# Mutating a nanobody against the UPF0102 protein AMJ77_05700

The target was the UPF0102 protein AMJ77_05700 from Chloroflexota, or possibly one domain of it. The site combined a helical face with a neighbouring strand and nearby loops.

Target sequence: MKPGRRDLGAFGERVAAAHLEAKGYRIRARNFRCREGEIDIVAEDGDSLVFVEVRTRRGDAFGSPAESVTEAKERRLLTVARAYLQQHNDVPPNQRIDVVAVKLSRGRLLVVEHIEGAIADRELD

Starting nanobody (VHH) sequence: QVQLQESGGGLVQPGGSLRLSCAASGSLELYSIMGWYRQDPGKGRELVALITIRGTTDYAGSVKGRFTISRDNAKNTVYLEMSSLKPEDTAVYYCNALLRPTRNRDVGFWGQGTQVTVSS

This is the structural model for those sequences.
């Protein structure tokens, strides 16, 4: 198999989607795109519509919140989330943006960390 | 504390079949996700198949229709049924199990691996 950058992202997205499903989330969409960017997963958690950015890394150090998302990426995620909301009327009343970090450390550990509300929801109101 | 033992690897001809087993040291209900990964020397591990505690499965595109993942809670074992094997399936296969803590963090444990070789 040819591990490319696309293959690593697809691996992380599959693991992240499985993690969310195992917690009882319902996956609505994967790889939602608009002109300004994309969101890896859109899911429901009860009364919340959750936009999920998946971060996949190799290495020994697991990222802190400061390493999760740049300001530029936050703006792109908010823009794409708003585009999704404009296209869908049948969504839960609350919205948030989460990060799921998937780390594969040289065959030692697979770690999945779910950061709920990683981007403040006031930006969606 | 989490121990995973893979078995069932070996040498097989193209088109052949193998069944891999992953016996866990505890109840499978402790693990949110279990799966099979494979690795060529010098490369990263590639997802082959996974199964969640809720029974949802997912497969790499390269193995869909040929491989089946399943779980047997009574035997605390996850299986990978492999059929129509190709030389490209040659790899060390690893079992992985993610322990489901009460928080937003899952930690995965690996078995030692079992070699699958598909060759004439």
């Amino acid at each position: 198999m040819k591990p490319g950058r696309r293959d690593l992202g697809a691996f992380g997205e599959r693991v992240a989607a499985a993690h969310l499903e195992a917690k009882g989330y319902r996956i609505r969409a994967r790889n939602f795109r608009c002109r300004e960017g994309e969101i890896d997963i859109v899911a429901e958690d009860g009364d919340s519509l959750v936009f999920v950015e998946v971060r996949t890394r190799r290495g020994d150090a697991f990222g802190s919140p400061a390493e999760s998302v740049t300001e530029a990426k936050e703006r792109r995620l908010l823009t794409v989330a708003r585009a999704y909301l404009q296209q869908h009327n049948d969504v839960p009343p609350n919205q948030r943006i989460d990060v799921v970090a998937v780390k594969l450390s040289r065959g030692r550990l697979l770690v999945v960390e779910h950061i709920e509300g990683a981007i403040a929801d006031r930006e969606l109101d | 504390q989490v121990q995973l033992q893979e078995s069932g690897g070996g040498l097989v001809q193209p088109g052949g079949s193998l069944r891999l087993s992953c016996a866990a040291s505890g109840s499978l209900e402790l693990y949110s996700i279990m799966g099979w990964y494979r690795q060529d020397p010098g490369k990263g591990r590639e997802l082959v198949a996974l199964i969640t505690i809720r029974g949802t499965t997912d497969y790499a595109g390269s193995v869909k229709g040929r491989f089946t993942i399943s779980r047997d809670n009574a035997k605390n074992t996850v299986y990978l049924e492999m059929s129509s094997l190709k030389p490209e399936d040659t790899a060390v296969y690893y079992c992985n199990a993610l322990l489901r803590p009460t928080r937003n963090r899952d930690v995965g444990f690996w078995g030692q691996g079992t070699q699958v070789t598909v060759s004439s």

Residues were numbered sequentially along each chain, not by an antibody scheme. Initially, the nanobody's CDR1, CDR2 and framework covered the target helix from Phe11 to Ala22, while CDR3 ran along the target strand from Leu110 to His114.

Each round made one mutation in the baseline, the best design up to that point. All structures were predicted by computation, and the effects were calculated at their interfaces rather than measured.

## 1. p.Ile33Phe

The first round put phenylalanine in place of CDR1 Ile33, which rested against target Ala18 and His19. The predicted effect was strongly negative, and the starting design remained the baseline. No reliable binding pose emerged, so the contacts offered no explanation.

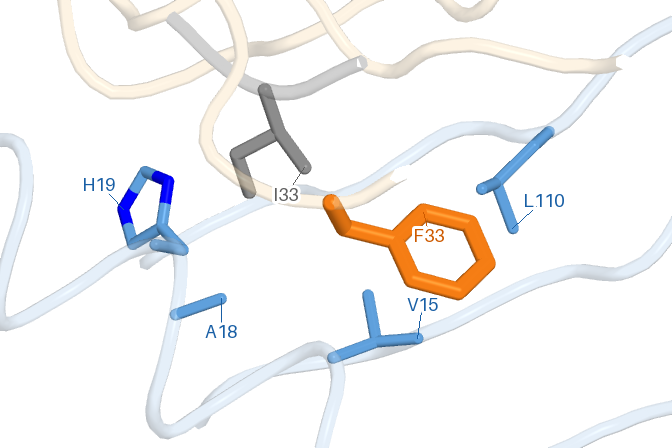
The p.Ile33Phe mutation, with the old side chain in gray, the new one in orange, and target Val15, Ala18, His19 and Leu110 in blue. The close-ups each come from a single predicted structure, whose polar contacts are dashed; a bond that most other predictions lack is treated as absent in the text.

## 2. p.Leu98Met

In CDR3, Leu98, which only grazed target Val112, became methionine. This had a positive predicted effect and set a new baseline. Met98 lay against target Leu109, suggesting that its longer, flexible side chain reached the hydrophobic strand surface more easily.

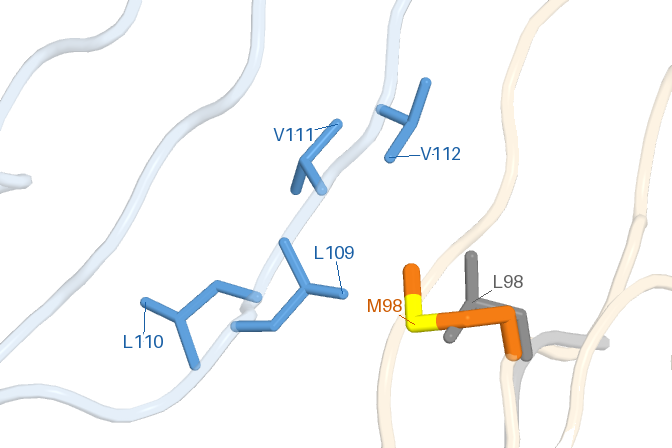
The p.Leu98Met mutation beside target Leu109, Leu110, Val111 and Val112.

## 3. p.Asp58Trp

Tryptophan replaced CDR2 Asp58, which contacted target Arg14. The mutation was discarded for its strongly negative predicted effect. The nanobody could not be placed with confidence, perhaps because a bulky ring had replaced a negative charge suited to the arginine.

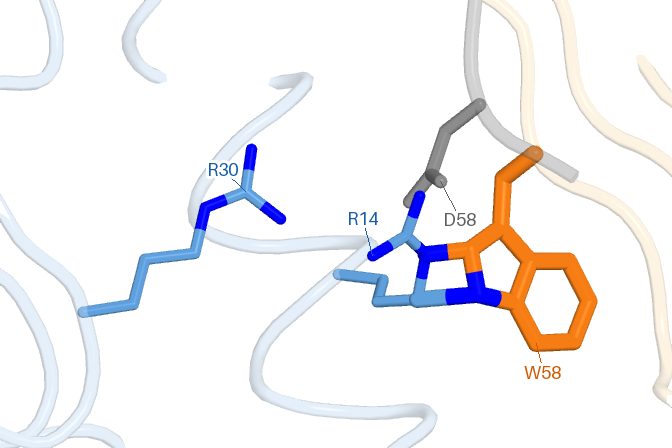
The p.Asp58Trp mutation with target Arg14 and Arg30.

## 4. p.Ile53Val

Ile53, a CDR2 residue touching target Ala22, was shortened to valine. The predicted effect was positive, and Val53 joined Met98 in the baseline. Valine touched the same alanine, so the contacts did not explain the gain.

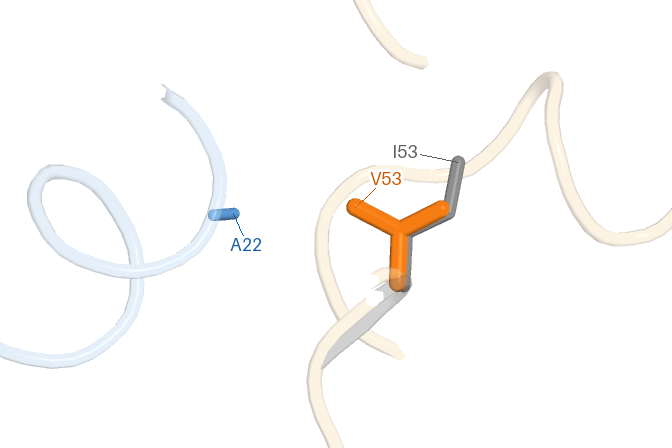
The p.Ile53Val mutation next to target Ala22.

## 5. p.Asn104Tyr

Tyrosine was substituted for CDR3 Asn104, which hydrogen-bonded to target Lys23 and met target His114 through both packing and backbone pairing. The predicted effect proved strongly negative, leaving the baseline unchanged. No dependable pose was found; the ring may have been unable to reproduce the compact amide's polar fit.

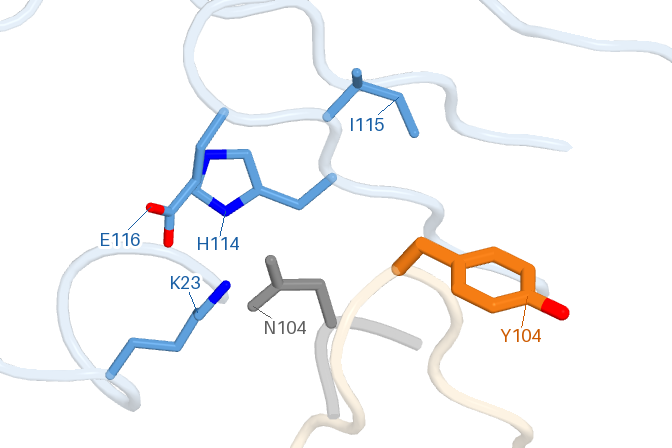
The p.Asn104Tyr mutation among target Lys23, His114, Ile115 and Glu116.

## 6. p.Arg105Lys

Arg105 in CDR3, which leaned on target Val111 and formed a salt bridge with target Glu113, became lysine. The predicted effect was about neutral, and arginine was retained. Lysine kept the packing without the salt bridge, which suggested that this charge pair contributed little.

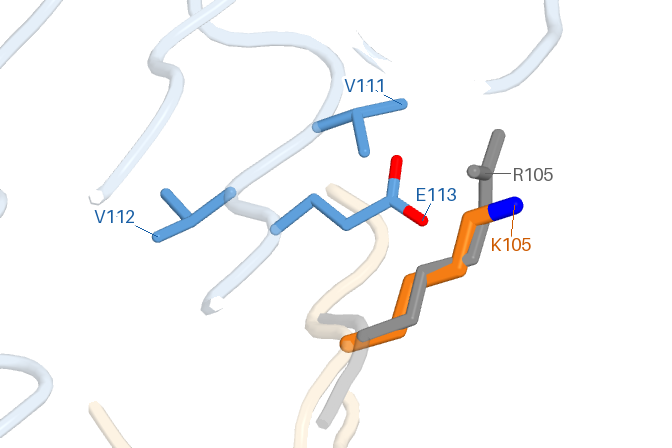
The p.Arg105Lys mutation alongside target Val111, Val112 and Glu113.

## 7. p.Asn104Ser

This round exchanged CDR3 Asn104, the partner of target Lys23 and His114, for serine. A large negative predicted effect ruled it out. Ser104 preserved the backbone pairing but neither bonded to Lys23 nor packed against His114. Elsewhere, binder Met98 gained target Leu110 and Val112, while binder Arg45 and Val53 lost target Arg108 and Ala22, respectively. Together with round 5, this implied that asparagine's particular size and hydrogen bonding mattered.

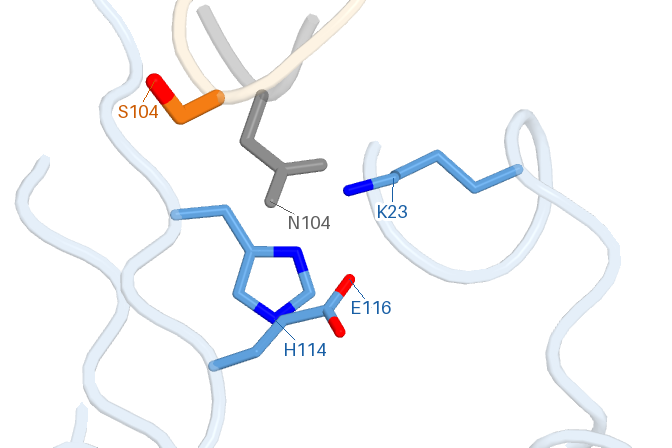
The p.Asn104Ser mutation with target Lys23, His114 and Glu116.

## 8. p.Thr52Met

Methionine replaced CDR2 Thr52, which sat against target Ala18 and Ala22 and hydrogen-bonded to target Glu21. The predicted effect was sharply negative, so threonine stayed. Met52 touched Ala18 and Glu21 without that bond. Binder Thr56 also lost its hydrogen bond to Glu21, and binder Arg54 its packing on Glu21 and Ala22. The longer side chain probably disturbed the fit of the surrounding loop.

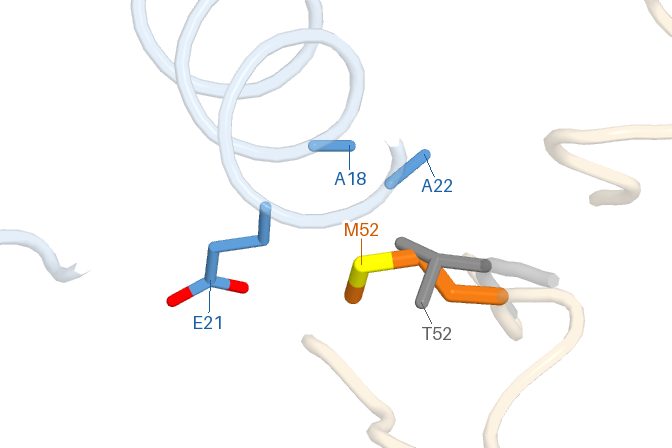
The p.Thr52Met mutation facing target Ala18, Glu21 and Ala22.

## 9. p.Thr52Arg

The same threonine, with its hydrogen bond to target Glu21, was next changed to arginine. Here too the predicted effect was strongly negative, and the baseline stood. The modelled pose was uncertain. Although arginine can pair with glutamate, it was probably too long for this position.

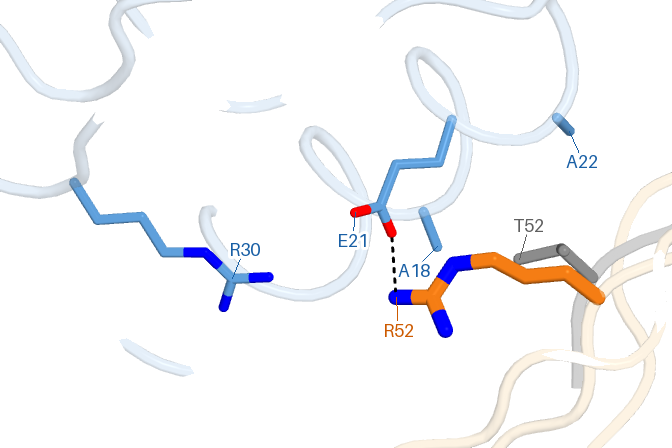
The p.Thr52Arg mutation with target Ala18, Glu21, Ala22 and Arg30.

## 10. p.Ile33Phe

CDR1 Ile33, still against target Ala18 and His19, was again changed to phenylalanine, now in a nanobody carrying Met98 and Val53. This time the predicted effect was positive, and the mutation entered the baseline. Phe33 kept the helix contacts and reached target Leu109, apparently bridging helix and strand. Binder Thr52 gained packing on target Glu21, while binder Met98 lost contact with target Val111. The contrast with round 1 suggested that Met98, Val53 or both helped accommodate the ring, but no variant separated their roles.

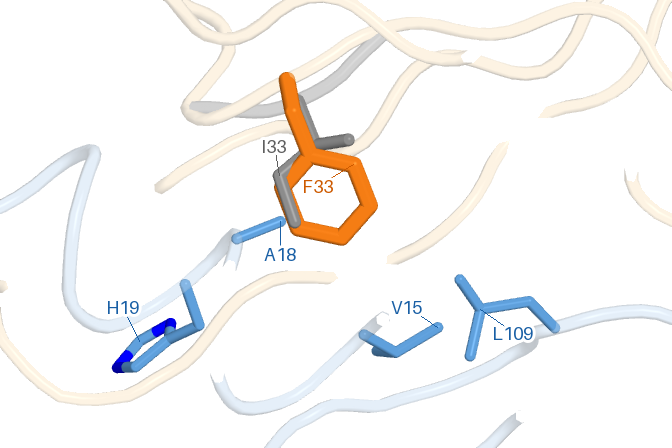
The p.Ile33Phe mutation amid target Val15, Ala18, His19 and Leu109.

## 11. p.Arg103His

Histidine replaced CDR3 Arg103, which formed a salt bridge with target Glu116 and lay against the similarly charged target Lys23. With essentially no predicted effect, the mutation was not adopted. His103 instead hydrogen-bonded to Lys23 through its backbone. Losing an attraction and a repulsion together may have balanced out.

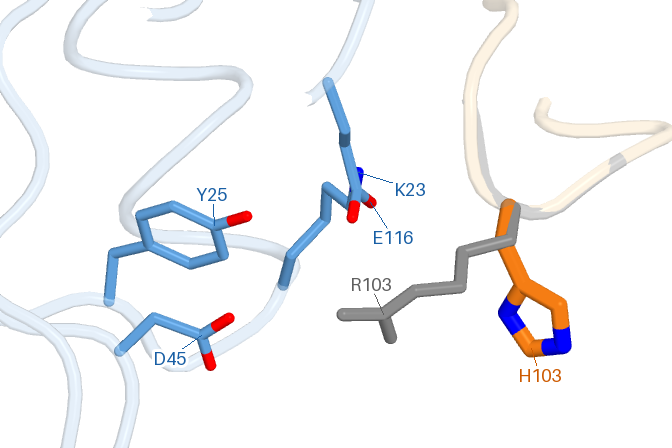
The p.Arg103His mutation near target Lys23, Tyr25, Asp45 and Glu116.

## 12. p.Thr52Lys

CDR2 Thr52, now touching target Ala18 and Glu21 and hydrogen-bonded to the latter, became lysine. The predicted effect was heavily negative, and the baseline was kept. Lys52 retained Ala18 and formed a salt bridge with Glu21, but binder Arg54 lost its own bridge and packing there, and binder Leu50 lost Ala18. As with methionine and arginine, a long side chain seemed to fit this loop poorly, even with a complementary charge.

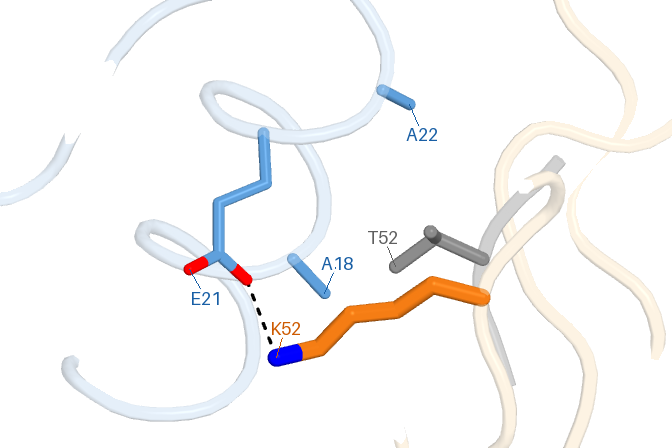
The p.Thr52Lys mutation opposite target Ala18, Glu21 and Ala22.

## 13. p.Asn96Gly

Asn96, at the base of CDR3 and in marginal contact with target Leu109, was reduced to glycine. Its predicted effect being strongly negative, the mutation was dropped. Gly96 had no persistent target contact. Binder Phe33 lost target Leu109 and binder Arg45 left target Arg108, although binder Met98 gained target Leu110 and Val112. Asparagine may therefore have supported the interface indirectly by positioning its neighbours.

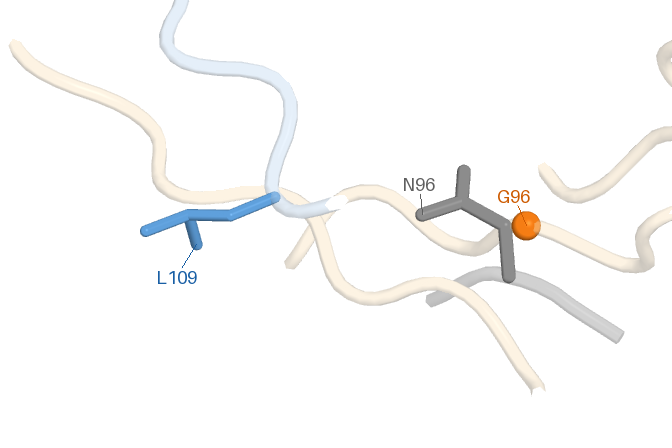
The p.Asn96Gly mutation with target Leu109.

## 14. p.Asn96Ile

Isoleucine then took the place of the same Asn96, which only brushed target Leu109. Another large negative predicted effect followed, and asparagine remained. Ile96 made no lasting target contact, and the pose shifted. Binder Phe33 lost target His19 and Leu109, binder Arg45 moved from near target Arg108 towards target Arg58, and binder Met98 and Pro101 met target Leu110 and Lys23, respectively. Hydrophobic bulk apparently could not supply asparagine's structural support either.

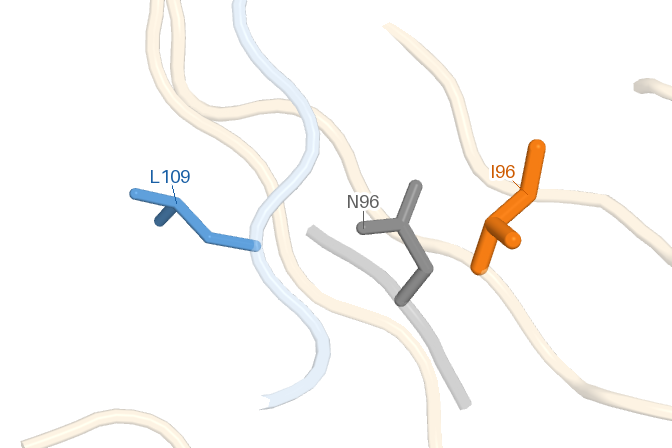
The p.Asn96Ile mutation and target Leu109.

## 15. p.Leu50Glu

Leu50 in CDR2, which rested on target Ala18, became glutamate. The predicted effect was strongly negative, and leucine was kept. No trustworthy pose resulted, plausibly because burying a charge against a nonpolar patch is costly.

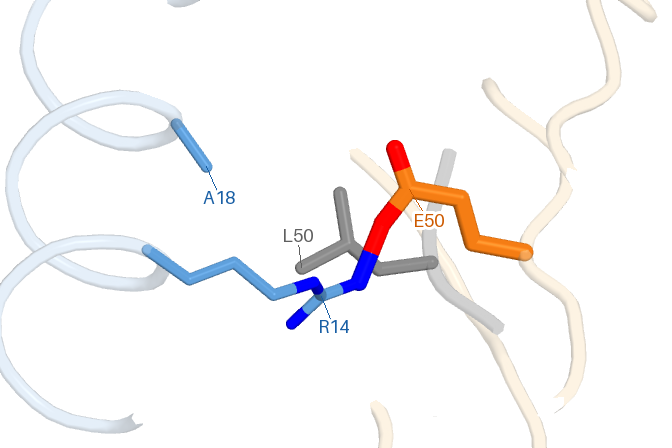
The p.Leu50Glu mutation beside target Arg14 and Ala18.

## The final design and the target's preferences

The best design came from round 10 and combined p.Ile33Phe, p.Ile53Val and p.Leu98Met. Relative to the start, their joint predicted effect was strongly positive, and the interface was modelled with confidence.

Final sequence: QVQLQESGGGLVQPGGSLRLSCAASGSLELYSFMGWYRQDPGKGRELVALITVRGTTDYAGSVKGRFTISRDNAKNTVYLEMSSLKPEDTAVYYCNAMLRPTRNRDVGFWGQGTQVTVSS

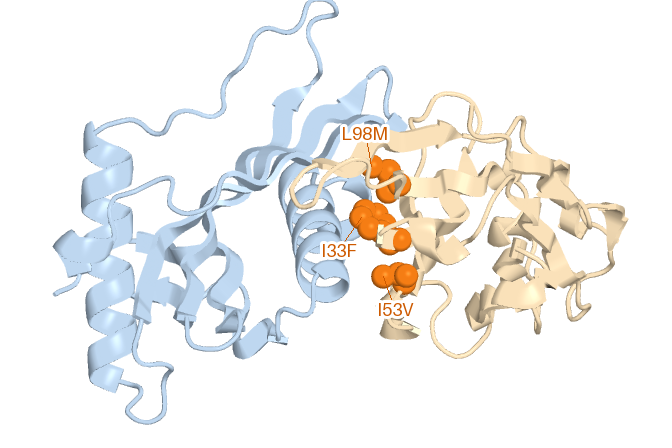
The final complex, with the target in pale blue, the nanobody in pale orange and the side chains differing from the start as orange spheres.

Along the target strand, the predictions favoured backbone pairing by binder Asn104, Asp106 and Gly108, with the Asn104 amide also reaching target Lys23 and Glu116. Around target Leu109 they favoured hydrophobic cover from binder Met98, Trp110 and Phe33, the last helping only once Met98 and Val53 were present.

On the helix, the preferred binder placed nonpolar Leu50 and Val53 against target Ala18 and Ala22, small, polar Thr52 with Arg54 and Thr56 around target Glu21, and acidic Asp58 by target Arg14. Framework Tyr37 and Leu47 covered target Phe11 but were never varied.

Binder positions 103 and 105 tolerated the replacements tried. The predictions argued against long side chains at binder position 52, a negative charge at 50, a bulky aromatic at 58, and replacing the asparagines at 104 and 96, even though Asn96 scarcely met the target.